# Designing a minibinder for SecB

The target is the preprotein translocase subunit SecB from Desulfohalobium retbaense.

Target sequence: MRMPVLQLVEYVFPEIECRENPDCPRNPDAVCPPEVQVNPRMAVKEDDDAIYRLALEIRFGSEGEHCSYIGRVKVVGIFSVASEVEEKEKQVYINGASILYSAAREFVLSITSRGPSFPLMLPTVRFNTCEHEEDFASQDQARPD

Starting binder: NSNKGWRVIKLRIRERRKKEVKNEKKKKRLAELLEKVKGKIEVKEGIEYTIEELEEKLGDEELVDEFLFNINILYGLEFEV

Modelled complex:
């Protein structure tokens, strides 16, 4: 069995904000997935260049959209990277962001399933460099690591 | 400081296809946002920033957040690692 090159050591949700969208249609067939925007922040530990911290701030929905909820979550993950990996920063960003976004998607689905409106599953997204964006756009999927 | 003991990785600005905005209320908010950031920060291909550098240049943490979320609509750009 191959040892993984990227390990999620731990993660937390330091900030959670979610509320009903007053513009959500009553007809379930008219409900749309929200627009999503993701702001990453990344850092490497000063005394251990194998340890990365990746934070995603995920904003979903806005006034005027037909999604069920509007909100924002912040997820922070600590990753360890195998010493032989080249371009560790890109590996952590591409694969680590997919891992954390998938966790956030399940978290948002879970909390909205207990809410008064339709459960919200965040849309699939891809995290890649500019040079790879065209190759992944046709798949329209989050890629977990 | 939440970054104590960490070296922040700079984000690089890259050109991307600009998204269109059709919502008139959002267009107005974006015009206001553009006026607030114009002249305070250089936004072109290849420039790198940390979030802390953006906070220093823009002077307002909320403004930095709005800029980061809307840089594509404002300028046809994105930040990448």
């Amino acid at each position: 069995m191959r040892m993984p090159v990227l390990q999620l050591v731990e993660y937390v949700f330091p900030e959670i904000e979610c509320r009903e969208n007053p513009d959500c249609p009553r007809n379930p067939d008219a409900v749309c997935p929200p627009e999503v925007q993701v702001n990453p922040r990344m850092a490497v530990k000063e005394d251990d260049d194998a340890i990365y911290r990746l934070a995603l701030e995920i904003r979903f929905g806005s006034e005027g959209e037909h999604c069920s909820y509007i909100g924002r979550v912040k997820v922070v993950g600590i990753f360890s990277v195998a010493s032989e990996v080249e371009e560790k920063e890109k590996q952590v960003y591409i694969n680590g962001a997919s891992i954390l976004y998938s966790a956030a998607r399940e978290f948002v689905l879970s909390i909205t399933s207990r809410g008064p409106s339709f459960p919200l599953m965040l849309p699939t997204v891809r995290f890649n460099t500019c040079e790879h964006e065209e190759d992944f756009a046709s798949q329209d999927q989050a890629r977990p690591d | 400081n939440s970054n104590k003991g960490w070296r922040v990785i700079k984000l690089r600005i890259r050109e991307r296809r600009k998204k269109e905005v059709k919502n008139e209320k959002k267009k107005k908010r974006l015009a206001e946002l553009l006026e607030k950031v114009k002249g305070k920060i250089e936004v072109k291909e290849g420039i790198e920033y940390t979030i802390e550098e953006l906070e220093e240049k823009l002077g307002d943490e909320e403004l930095v957040d709005e800029f980061l979320f809307n840089i594509n609509i404002l300028y046809g750009l994105e930040f990448e690692v």

All structures and binding outcomes here are computed predictions, not measurements.

## Round 1: N23S and F79Y

Is binding diminished in the N23S/F79Y variant? No, it is predicted to improve, and this variant replaces the starting binder as the reference.

The binder's F79 has no lasting contact. Tyrosine adds a hydroxyl, and in a shifted pose Y79 hydrogen-bonds to the target's Q37, N39 and V38 backbone while resting against P40 and Y93. That makes it the likelier contributor, since S23 merely loses a faint contact with target E63.

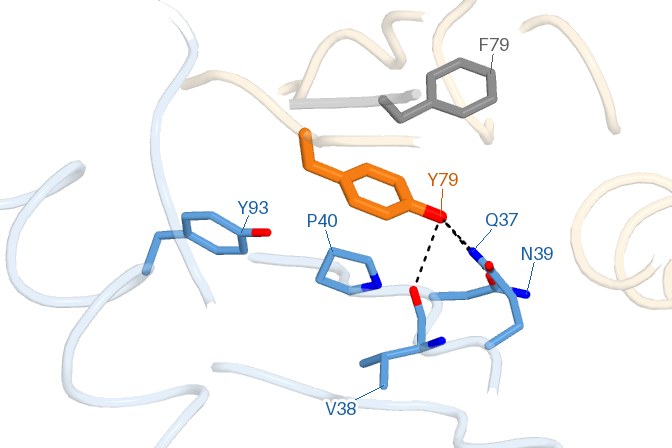
F79Y near target Q37, V38, N39, P40 and Y93, with the old side chain gray, the new one orange and target residues blue. These views use one predicted model apiece and draw its polar contacts as dashes; the text goes by what most predictions agree on, which may be fewer bonds.

## Round 2: N3Q and R7Y

Suppose we swap in N3Q and R7Y. Is that an upgrade? No, it is a large predicted downgrade.

In the reference, N3 hydrogen-bonds to target R53, and R7 lies against target V44, pairing with it backbone to backbone. A longer amide or a bulky ring might disturb this region, but the variant has no reliable pose to inspect.

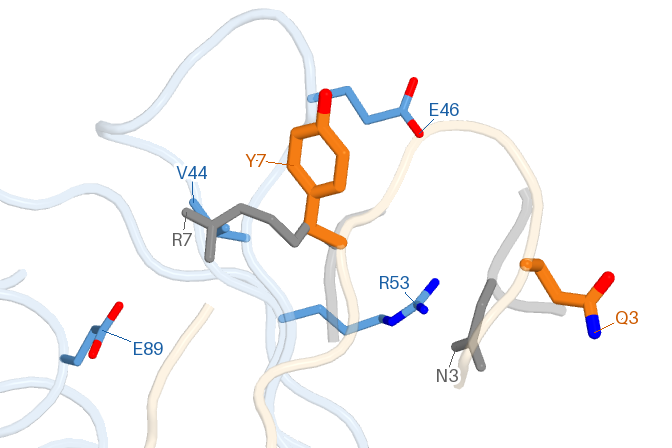
R7Y and N3Q with target V44, E46, R53 and E89.

## Round 3: W6E and N72S

Would W6E with N72S disrupt binding? Yes, modelled binding suffers badly, and the binder's placement becomes uncertain.

W6 nestles among the target's A43, V44, K45, I51, Y52, R53 and I78, a broad surface that a small, charged glutamate would struggle to cover. Serine may also be too short to keep N72's hydrogen bonds to target Q37 and the V36 backbone.

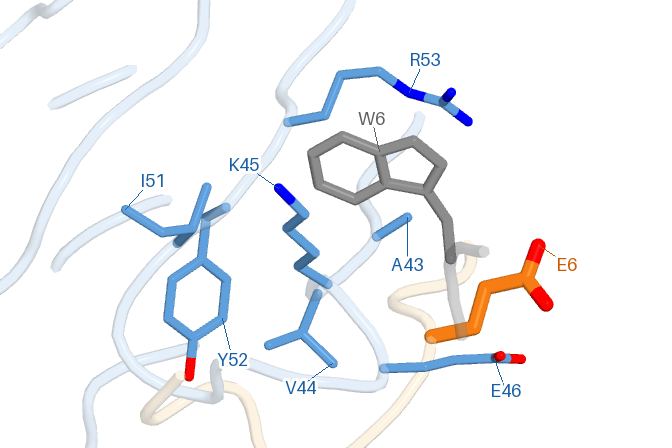
W6E with target A43, V44, K45, E46, I51, Y52 and R53.

## Round 4: R17K and E61V

Does the R17K/E61V variant outperform the reference? No, it is predicted to underperform, and no dependable pose emerges.

R17 has no regular partner, and lysine preserves its charge. E61, however, forms a salt bridge with target R41 that valine cannot make, so it is the more natural suspect.

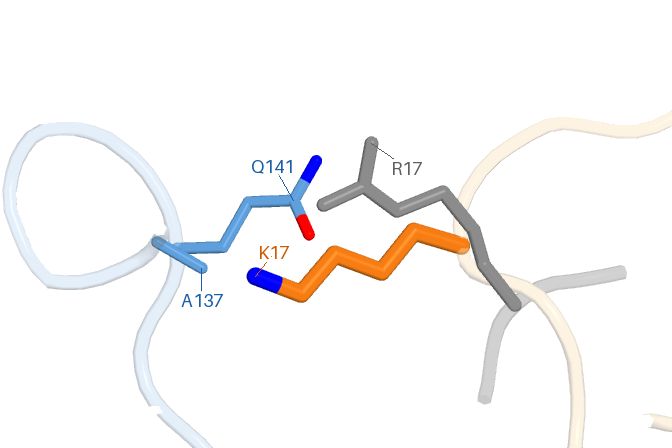
R17K near target A137 and Q141.

## Round 5: R16Y and E80W

What do R16Y and E80W do to the interaction? They loosen it in the prediction, leaving the pose unresolved.

Both replace charged residues with large aromatics. Neither R16 nor E80 consistently touches the target in the reference, so the contacts don't explain the loss.

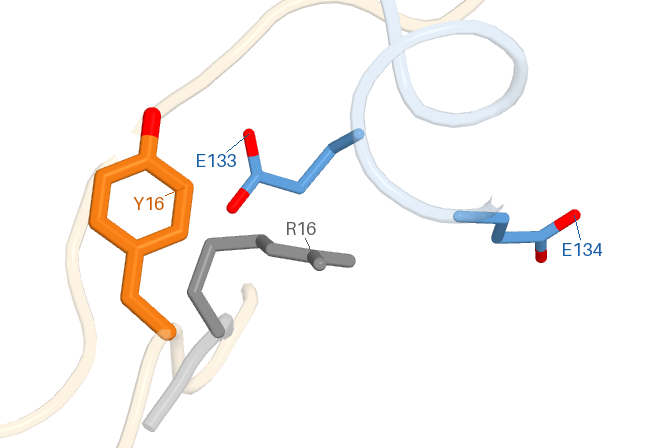
R16Y near target E133 and E134.

## Round 6: E62R and E80D

Do E62R and E80D reduce the binder's hold? Yes, the computed hold is weaker, with no trustworthy pose.

E62 sits at the edge of target R59, where an arginine could bring repulsion. E80D shortens a side chain with no stable contact, though both variants altering position 80 fare worse, so it cannot be cleared.

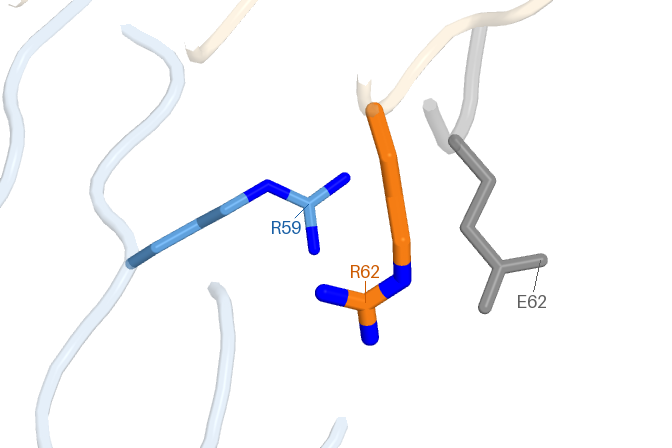
E62R beside target R59.

## Round 7: R14E and K25Q

Is binding diminished with R14E and K25Q? Yes, it is predicted to fall sharply, and the binder cannot be placed with confidence.

K25 forms a salt bridge with target D23 and leans on G64, while R14 grazes target C130. Neutral glutamine gives up that bridge, and both changes make the binder more negative, which may suit the target's acidic loops poorly.

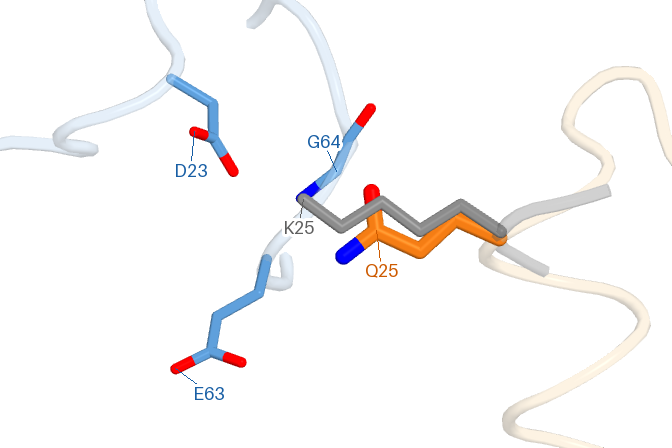
K25Q with target D23, E63 and G64.

## Round 8: N72Q and L77V

Would swapping in N72Q and L77V be an upgrade? Yes, a predicted upgrade, and the pair joins the reference.

N72 hydrogen-bonds to the target's Q37 and V36 backbone. Glutamine, one carbon longer, stays against Q37 but bonds to N39 and the V38 backbone instead, plausibly a better fit along this strand. Position 77 makes no persistent contact either way. Elsewhere, binder K26 and E66 gain salt bridges with target E65 and R59, respectively.

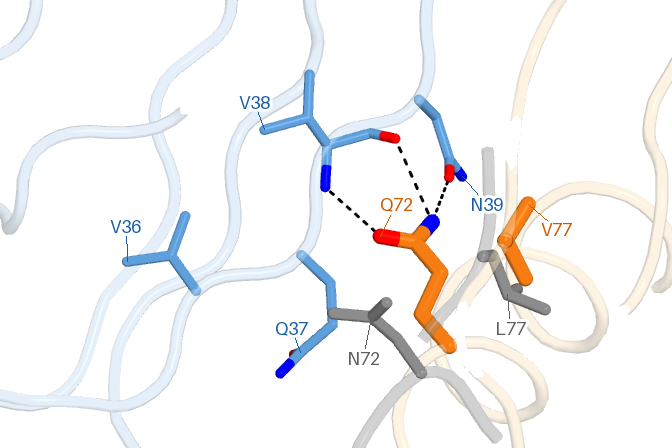
N72Q and L77V, shown with target V36, Q37, V38 and N39.

## Round 9: I9V and N70E

Would I9V and N70E disrupt binding? No, they enhance it in the model, and both are carried forward.

The smaller V9 keeps isoleucine's backbone hydrogen bond to target M42 and its contacts with M42, A43, V44 and E89, and adds Y52. E70 brings a negative charge just within reach of target R59, where N70 had no partner, although binder E66 loses its bridge to that arginine. Either change could account for the gain.

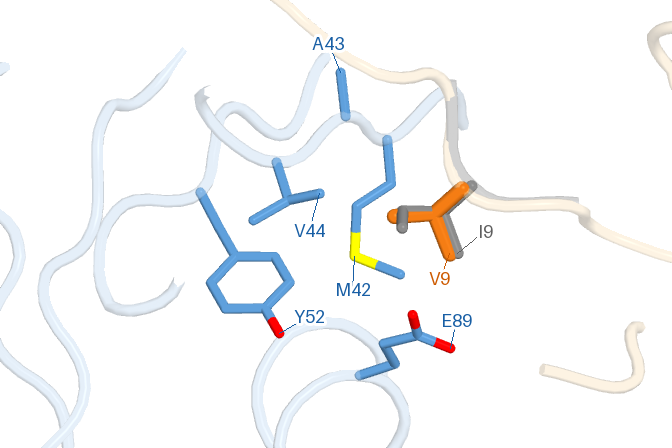
I9V among target M42, A43, V44, Y52 and E89.

## Round 10: K18F and L68H

Does the K18F/L68H variant beat the reference? No, its predicted binding is far worse.

Position 18 stays out of contact. H68 keeps leucine's contact with target N39 and adds P40, including a hydrogen bond to its backbone. But the pose shifts: binder V9 loses target V44, and binder L11 loses target P40 and R41. The local gain may come at the cost of the wider fit.

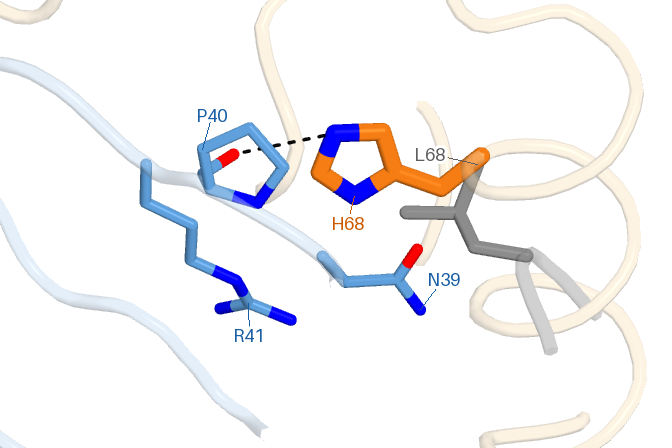
L68H with target N39, P40 and R41.

## Round 11: N3D and I73Q

What happens to the interaction with N3D and I73Q? It is predicted to loosen greatly.

D3 turns a hydrogen bond with target R53 into a salt bridge, attractive on paper. Meanwhile, I73 fits against target Q37, which Q73 only skims, and binder V81 loses target Y93. Lost packing may outweigh the new bridge, though both variants replacing N3 do badly, so the asparagine itself may matter.

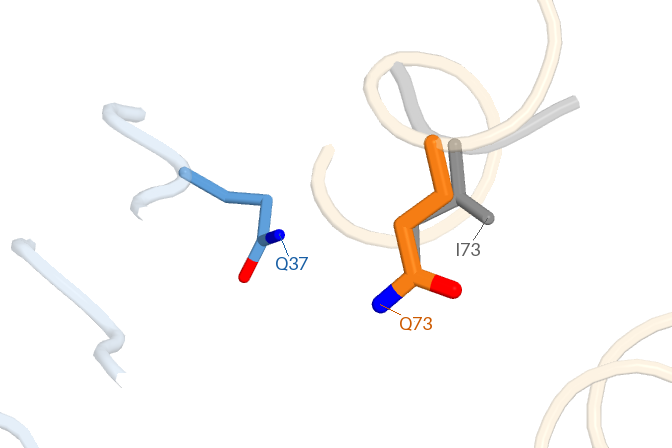
I73Q beside target Q37.

## Round 12: K19R and S23N

Do K19R and S23N weaken the binder's hold? No, the modelled hold becomes firmer, making this the new reference.

K19 has no settled contact, whereas arginine reaches target D145 for a salt bridge, despite the like charge of target R143 nearby. S23N undoes a round 1 change and brushes the target's E63, G64 and E65, and binder K26 now also rests against E65. Both loop contacts may help.

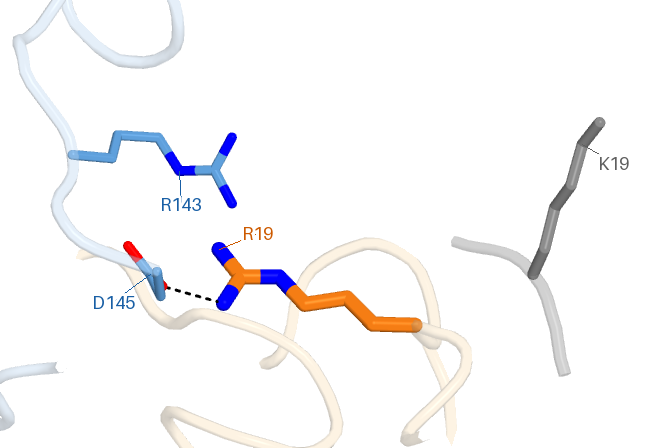
K19R with target R143 and D145.

## Round 13: I51F and E78D

Is binding diminished in the I51F/E78D variant? Yes, the prediction is much poorer.

The binder's I51 lies against target R41. Phenylalanine also touches P40, M42 and Y93, but in a different pose, suggesting that the ring may not fit the earlier arrangement. The shorter D78 also gives up E78's slight contact with target C130.

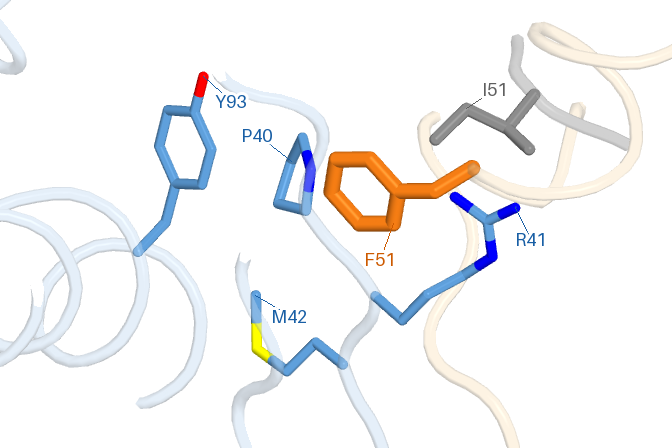
Binder change I51F with target P40, R41, M42 and Y93.

## Round 14: V8P and E55V

Suppose we try V8P and E55V. Is that a step up? No, predicted binding steps down.

P8 touches target M42 and A43 as lightly as valine does, but proline lacks a backbone NH and tends to distort strands. V55 loses E55's salt bridge with target R41, echoing the removal of an R41 partner in round 4. Binder L68 also loses target N39.

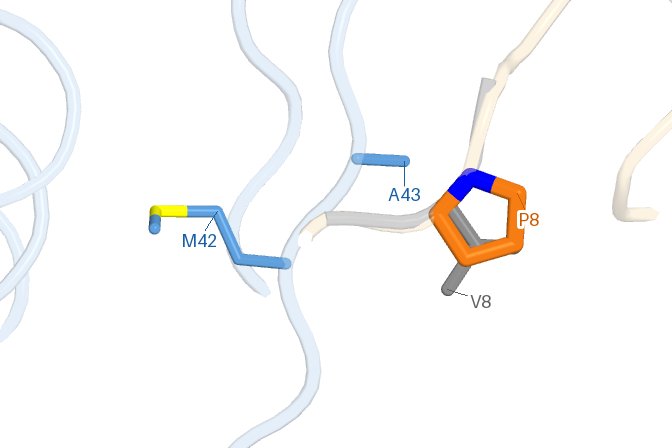
V8P near target M42 and A43.

## Round 15: I47K and E78D

Would I47K with E78D disrupt binding? Yes, severely in the prediction, which offers no convincing pose.

I47 has no sustained target contact and E78 only grazes target C130, so the contacts explain little. Lysine might unsettle the binder's own fold. E78D also appears in two large losses, but never alone.

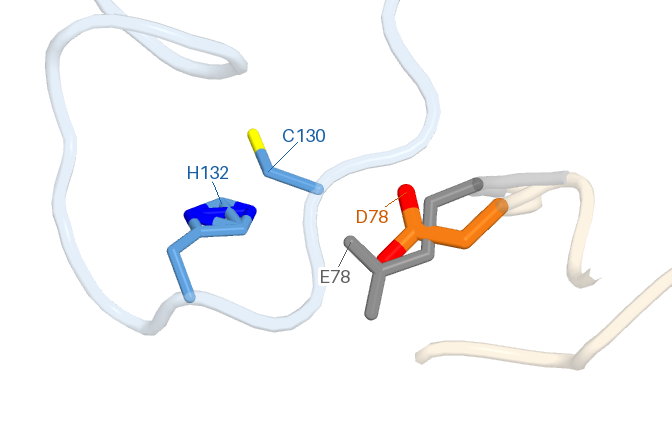
E78D near target C130 and H132.

## Round 16: K10P and K26E

Does the K10P/K26E variant outperform the reference? No, they are predicted to perform alike, so the reference stays.

Position 10 remains clear of the target. Reversing K26's charge removes its salt bridges with target E35 and E65, and binder K25 loses its bridge to target D23. Those bridges may be dispensable, or offset by new contacts from binder L11, I51 and D65 to target R41, P40 and E57, respectively.

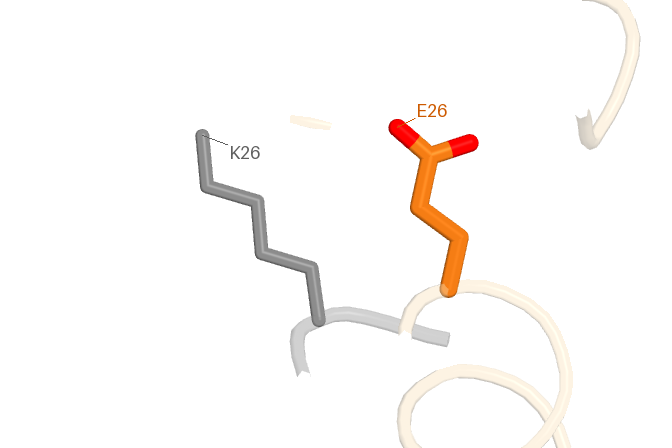
K26E, with no target residue close enough to be drawn.

## The final design

The best design comes from round 12 and carries I9V, K19R, N70E, N72Q, L77V and F79Y. It has a confidently modelled interface and is predicted to bind far better than the starting binder.

Final binder: NSNKGWRVVKLRIRERRKREVKNEKKKKRLAELLEKVKGKIEVKEGIEYTIEELEEKLGDEELVDEFLFEIQILYGVEYEV

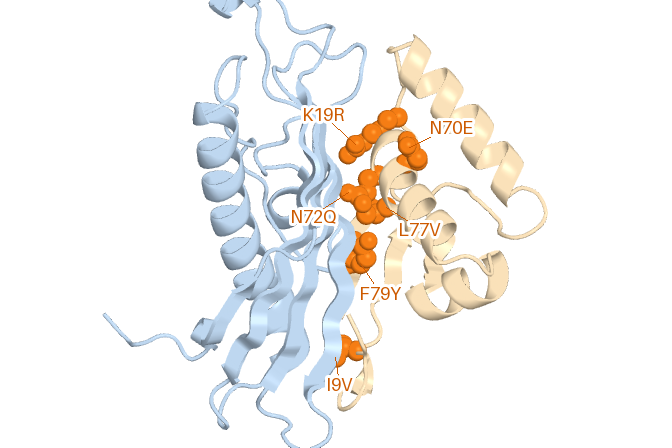
The final complex, with the target pale blue, the binder pale orange and side chains that differ from the start as orange spheres.

## What SecB wants from a binder

Because changes come in pairs, individual preferences are inferences. The predictions favor backbone pairing from binder positions 5, 7 and 9 to target E46, V44 and M42, with a large aromatic at 6, a compact hydrophobe at 9 and asparagine at 3 beside target R53.

Along the target's Q37 to P40, they favor glutamine at 72 for hydrogen bonding, flanked by hydrophobic L68, F69 and I73. The binder's Y79 covers target P40 and Y93, and its V81 also meets Y93.

Complementary charges complete the interface: binder E55 and D65 for target R41, E70 for target R59, and R19 for target D145. The binder's K25 and K26 face acidic loops, though K26 appears negotiable.

The predictions argue against shrinking W6, removing acids near target R41, making position 73 polar, or putting rings at binder positions 51 and 68, where extra contacts come with an altered pose and much weaker modelled binding.